Client: What is the target, and where does the binder sit?

Consultant: It is a bacterial DUF4258 domain-containing protein. The site spans several strands, with helical and loop residues alongside, and is rich in arginine and lysine. All the structures and binding outcomes we discuss are computed rather than measured.

Client: The target sequence is: MKIIRFDRHARRRMKERNVTEEEAKITIHEPEYVEPSIKGRKNAYRFINNRFLRVTFREEYDNILVITVTVRKKHFKKGIYENRI

The starting design, a 64-residue minibinder, is: QPFDPDNVQAAEALLLRVVRDAKAQGVTEPSEDELFRRFYARFSRYGGSRQDANDVVDLYFAPD

Predicted complex (target, then binder):
Amino acid sequence: MKIIRFDRHARRRMKERNVTEEEAKITIHEPEYVEPSIKGRKNAYRFINNRFLRVTFREEYDNILVITVTVRKKHFKKGIYENRI
Amino acid sequence: QPFDPDNVQAAEALLLRVVRDAKAQGVTEPSEDELFRRFYARFSRYGGSRQDANDVVDLYFAPD
């Protein structure tokens, strides 16, 4: 497993949003869904601690850098924007 | 195809379009507040919330 590091920005958002390192790591290791994000990042999603958690991260050669976290009471709608006809 | 502001990829695509349009108008490096204002002006017309707009802009300005 790659080592998971947290950017200073991510730690600030985690404190503001009461997201633990363990919750973020579980979401990265055992996501319900993963999709690409902007700037070559990825979004991992998991329902955890009675909230929908999104962890935005960048994979590096020998580690994973968590960029930010987001929590919501409603689902994150997933999938390609143009997949509806 | 209607824009769905709750679709994560749609919201991120709109953000990148707003950045591209700003650059075309000569604003190559908008501040976080300026990008939020530009993004939310469009996002809110589709029913997107202010909180969700803040979260999308956060993705763009979060440092690597």

What happens with the first mutations, L15Y and A62N?

Consultant: The pair underperforms in silico, so the starting design remains the current lead. In the binder's tail, A62 rests against target H9 and makes a backbone hydrogen bond to target R41. N62 trades these for a hydrogen bond to target K39, while binder D64 loses its salt bridges. In helix 1, Y15 gives up a glancing contact with target I38. A displaced tail may be the cost, but neither mutation is isolated.

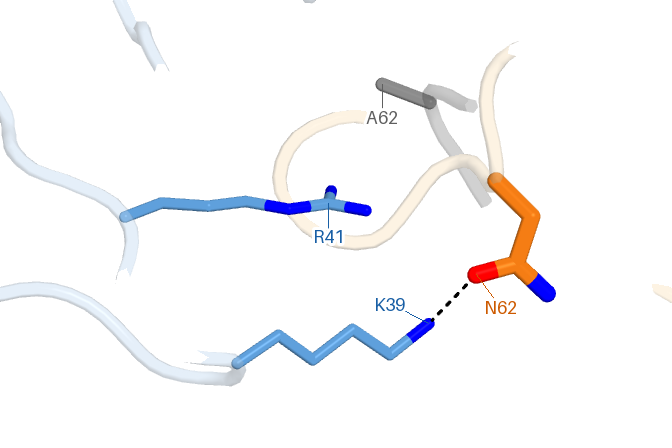
A62N near target K39 and R41, with the old binder laid onto the new pose, the old side chain gray, the new one orange and target residues blue. These views use one predicted model apiece and draw its polar contacts as dashes; the discussion ignores those that don't recur across predictions.

Client: What about N7D with K23A?

Consultant: The modelled interface improves, and this becomes the current lead. Binder N7, in the opening loop, only grazes target K77 through Y81, and its replacement has no stable partner here. Position 23 in helix 1 has none before or after. Binder L59 gains contact with target I38, but other contacts vanish, so the gain has no clear explanation.

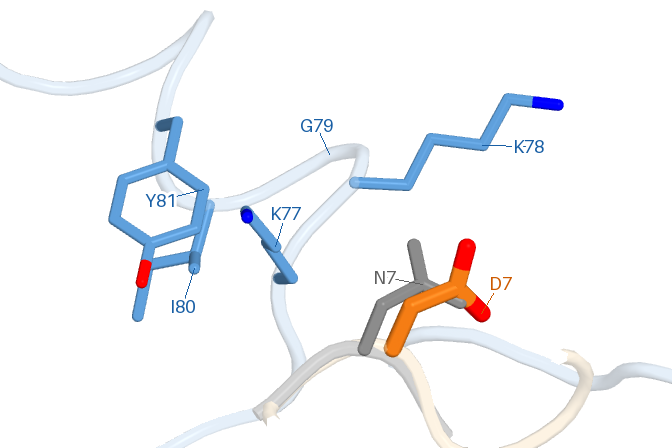
N7D beside target residues K77 through Y81.

Client: How does L59F fare?

Consultant: It underperforms badly in silico and is dropped. L59, in binder helix 3, nestles against target I38 and T56, with a backbone hydrogen bond to target R41. With phenylalanine, the binder cannot be placed reliably, which suggests the ring is too bulky.

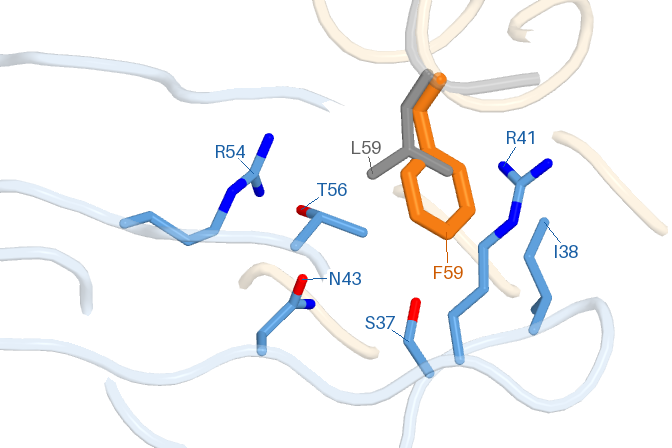
L59F among target I38, R41 and T56.

Client: And L59Q at the same position?

Consultant: The modelled interface is about level, and the current lead keeps leucine. Glutamine preserves those contacts, reaches target T68 and hydrogen-bonds to target S37. A flexible polar side chain evidently fits, so size and shape may matter more here than oiliness.

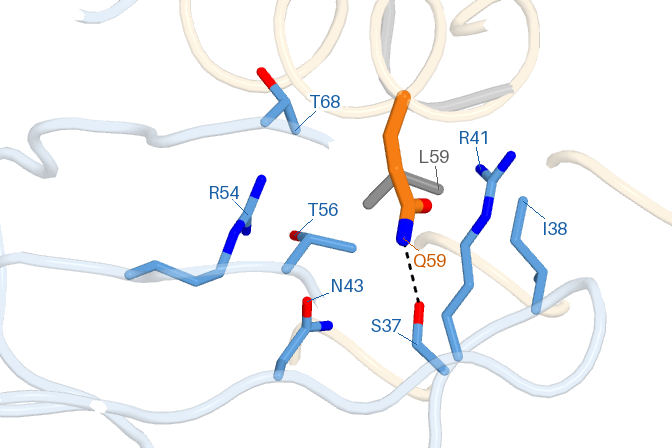
L59Q with target S37, I38, T56 and T68.

Client: What does P63K do?

Consultant: The modelled interface deteriorates sharply, so proline stays. P63 in the binder's tail lies against target H9, whereas lysine merely brushes target D7 and I67. Proline's rigidity probably helps position the tail, and a positive charge may be unwelcome on this basic surface.

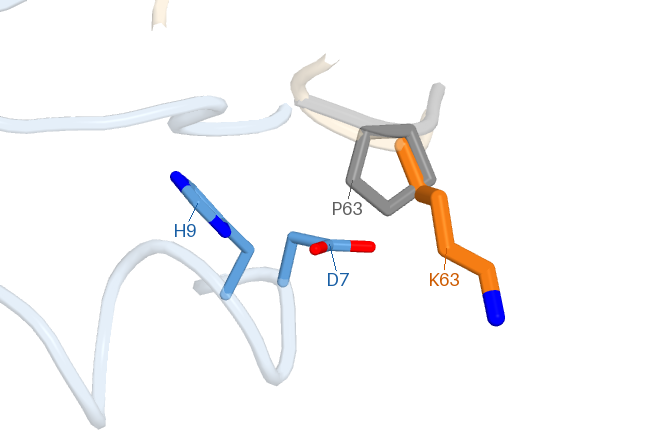
P63K near target D7 and H9.

Client: The next step combines Q9M and V56A. How does it compare?

Consultant: It outperforms the current lead in silico, and both mutations are carried forward. In helix 1, Q9 touches target E35, while M9 covers both E35 and P36. Methionine's nonpolar chain plausibly suits the proline ring. Position 56 in helix 3 makes no lasting target contact either way, though an indirect contribution remains possible.

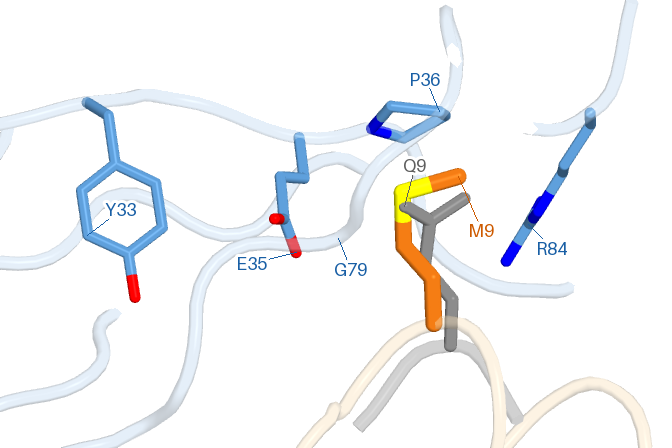
Q9M beside target E35 and P36.

Client: What comes of N54S?

Consultant: There is no appreciable change in silico, and it is not adopted. Neither side chain at this helix 3 position engages the target consistently, which fits the result.

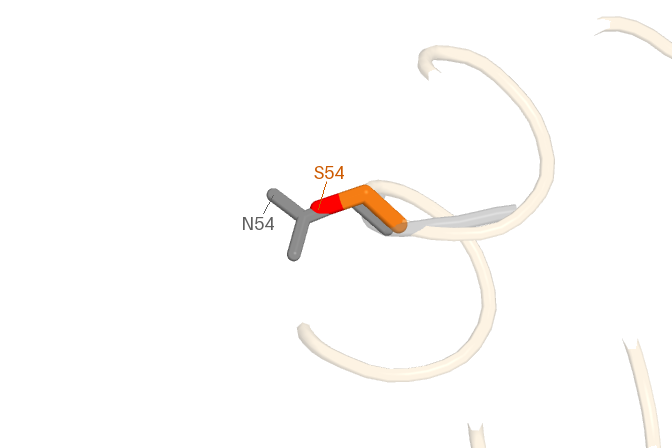
N54S, with no target residue close enough to draw.

Client: And Y60Q?

Consultant: That underperforms by a wide margin in silico and is discarded. Y60 in helix 3 lies across target I38 and K39, with a backbone hydrogen bond to K39. The glutamine variant has no dependable pose, suggesting that the broad aromatic side chain helps seat the binder.

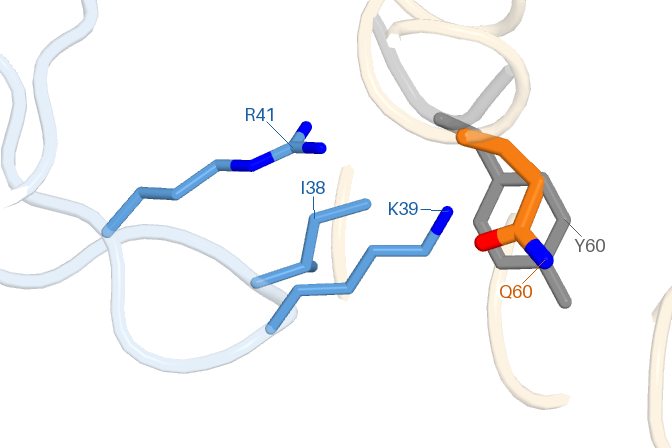
Y60Q near target I38, K39 and R41.

Client: How does D6S turn out?

Consultant: The modelled interface deteriorates, so aspartate stays. From the opening loop, D6 forms salt bridges with target R72 and K74 and a backbone hydrogen bond with target K77. Serine only skims target F76 and K77, and binder D4 loses its bridge to K77 too. The negative charge appears to hold this loop against the basic patch.

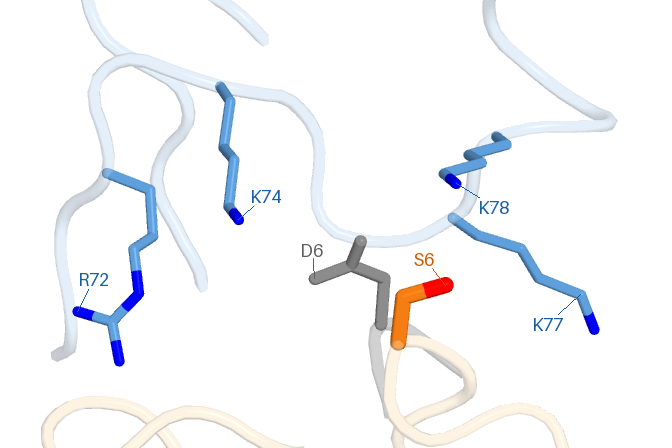
D6S with target R72, K74 and K77.

Client: What if V8F accompanies Y60Q?

Consultant: The design underperforms heavily in silico, and neither is kept. V8 in helix 1 sits against target Y45 and F76 in the current lead, but the variant has no trustworthy placement. Y60Q does that alone, so this step says little about V8F.

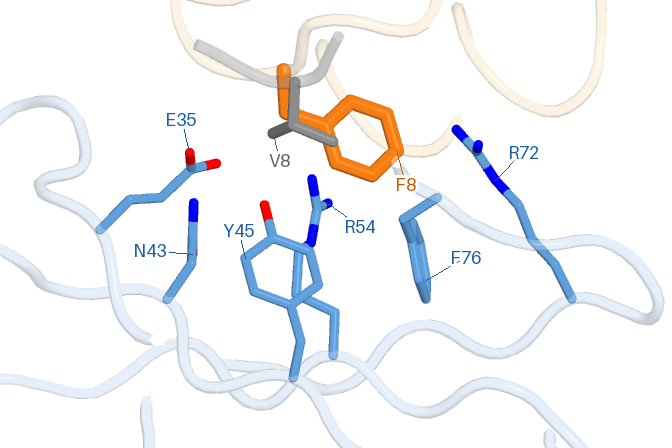
V8F near target Y45, R54 and F76.

Client: What about D4Q and M9L?

Consultant: The modelled interface deteriorates greatly, and the current lead stands. L9 touches target E35 and P36 just as methionine does. In the opening loop, however, Q4 loses the salt bridge to target K77, and binder D6 lets go of target K74. That points toward the lost charge, although leucine may share the blame.

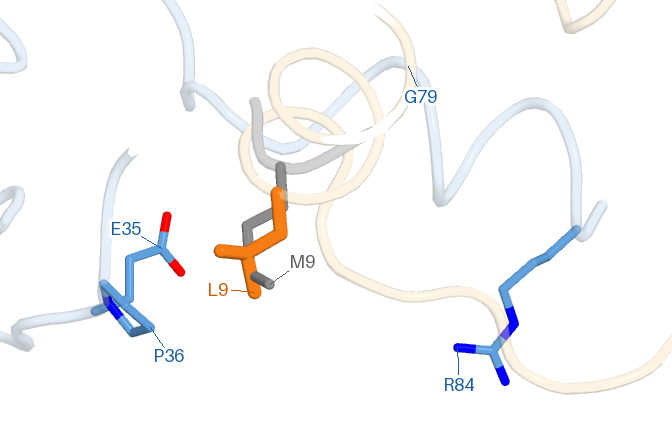
M9L beside target E35 and P36.

Client: And L59W together with D64E?

Consultant: They underperform severely in silico and are set aside. No reliable pose emerges, so I cannot say whether E64 would keep the tail's salt bridges to target R41 and R58. Given L59F, the likely trouble is another large ring crowding target I38 and T56.

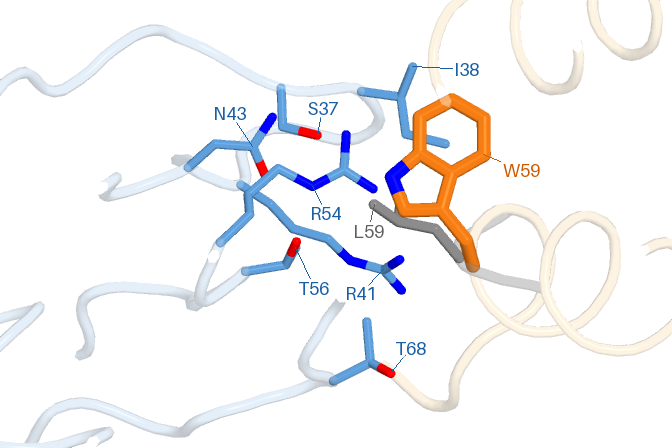
L59W among target I38, R41 and T56.

Client: How does D64N do by itself?

Consultant: It outperforms the current lead in silico and takes its place. The binder's terminal residue gives up its salt bridges to target R41 and R58, keeps the backbone hydrogen bond to R58, and gains a hydrogen bond to target D7 and contact with target L65. A neutral amide can donate a hydrogen bond to that aspartate, where an acid would be repelled, which may outweigh the lost bridges.

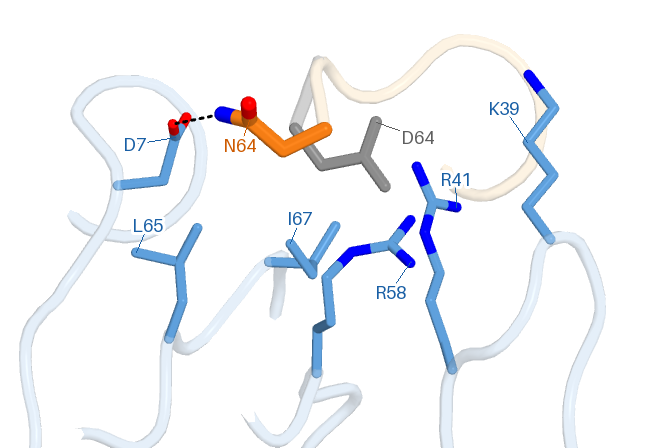
D64N with target D7, R41, R58 and L65.

Client: What follows from D52G with Y60F?

Consultant: The modelled interface deteriorates steeply, so both are left behind. In helix 3, G52 loses aspartate's salt bridge to target R72, though binder D55 picks one up. F60 keeps target I38 and the backbone hydrogen bond but no longer leans on target K39. Binder D4 and D6 also lose bridges. Glycine may loosen the helix, or the tyrosine hydroxyl may matter; this step cannot separate them.

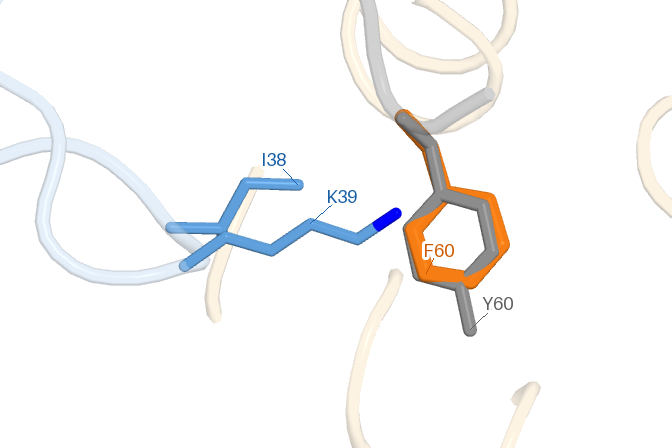
Y60F, from the pairing with D52G, beside target I38 and K39.

Client: And Y60F with L16H instead?

Consultant: This also underperforms markedly in silico and is not retained. L16 in helix 1 and Y60 both touch target I38, whereas neither H16 nor F60 does, and binder M9 leaves target E35 and P36. Losing the nonpolar cover over I38 is a plausible cause, but neither mutation appears alone.

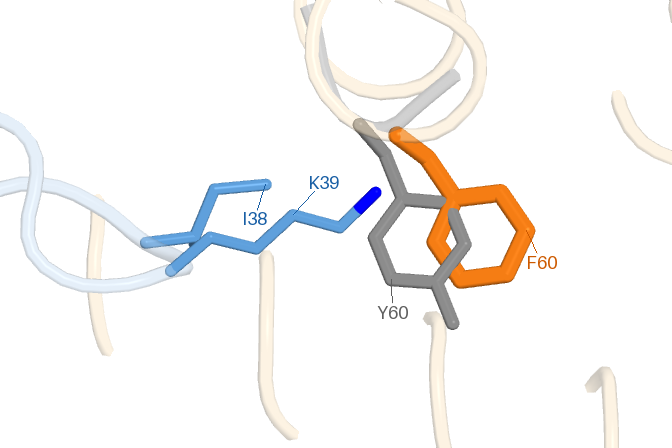
Y60F, from the pairing with L16H, beside target I38 and K39.

Client: What do V8Y and D58Q give?

Consultant: A large deterioration of the modelled interface, leaving the current lead unchanged. Y8 contacts target R54 in place of Y45 and F76. In helix 3, Q58 loses the salt bridge to target R13 and only grazes H9 and R13. Binder E12 also loses its hydrogen bond to target N43. Added bulk, lost charge or both could be responsible.

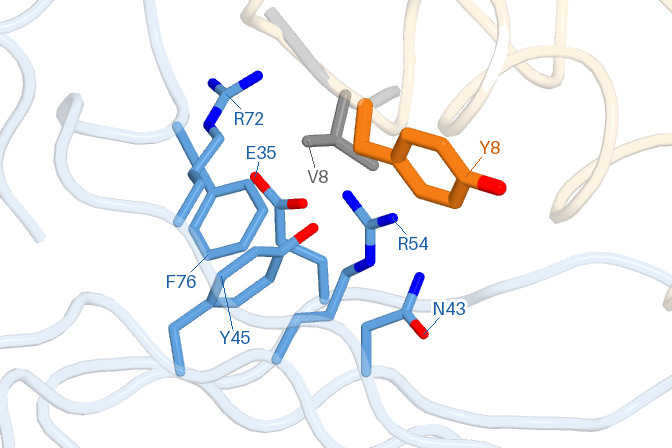
V8Y near target Y45, R54 and F76.

Client: How about D7N and D52H?

Consultant: The result is roughly a tie in silico, so neither is adopted. Binder residue 7 moves its hydrogen bond from the backbone of target I80 to that of K78. H52 replaces the salt bridge to target R72 with a hydrogen bond and close contact, while binder D55 gains a bridge to R72. These exchanges may offset losses such as binder D6's bridge to target K74.

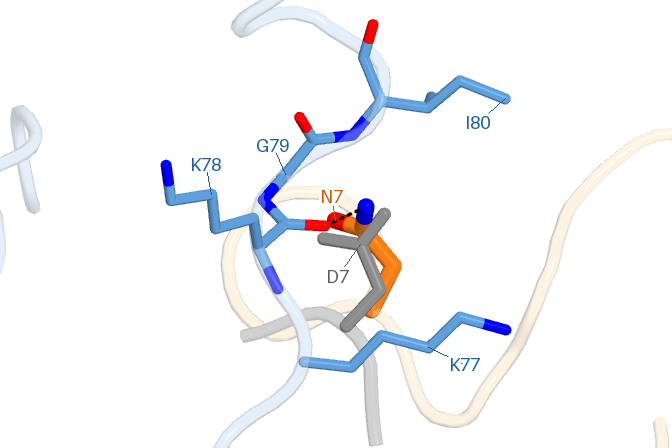
D7N beside target K77, K78, G79 and I80.

Client: Which design is best overall?

Consultant: The one carrying N7D, Q9M, K23A, V56A and D64N. It far outperforms the start in silico, and its interface is predicted with confidence.

Its sequence is: QPFDPDDVMAAEALLLRVVRDAAAQGVTEPSEDELFRRFYARFSRYGGSRQDANDAVDLYFAPN

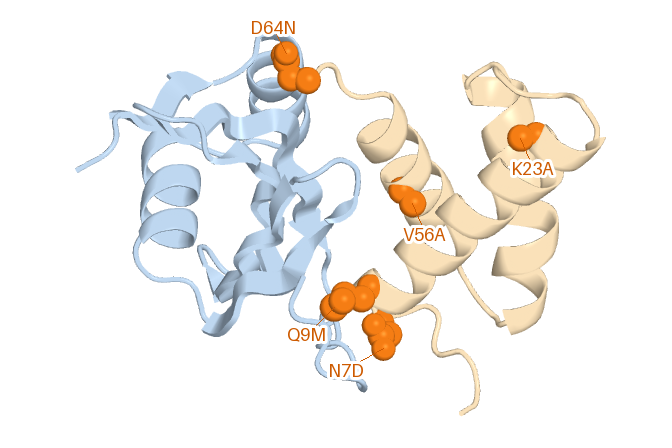
The final complex, with the target pale blue, the binder pale orange and side chains that differ from the start as orange spheres.

Client: So what does this target want from a binder?

Consultant: The predictions favor a snug nonpolar cluster around target I38, made of binder L16, L59 and Y60. Position 59 suits a medium-sized side chain, leucine or glutamine, and tyrosine is the best-supported choice at 60. Nearby, binder E12 hydrogen-bonds to target S37 and N43, though it is never varied. Compact V8 and flexible M9 also feature, on evidence from paired mutations only.

Around that cluster, they favor acids facing the target's basic residues: binder D4 and D6 toward K77, K74 and R72, and binder D55 and D58 toward R17 and R13. Of these, only D6 is tested alone. Binder position 52 can apparently meet R72 with aspartate or histidine. The tail does best with proline at 63 against target H9 and neutral asparagine at 64 beside target D7.

The clearest things to avoid are aromatic rings at 59, glutamine at 60, lysine at 63 and losing the acid at 6. Less certainly, the predictions disfavor bulk at 8, histidine at 16, glycine at 52 and neutral replacements at 4 or 58.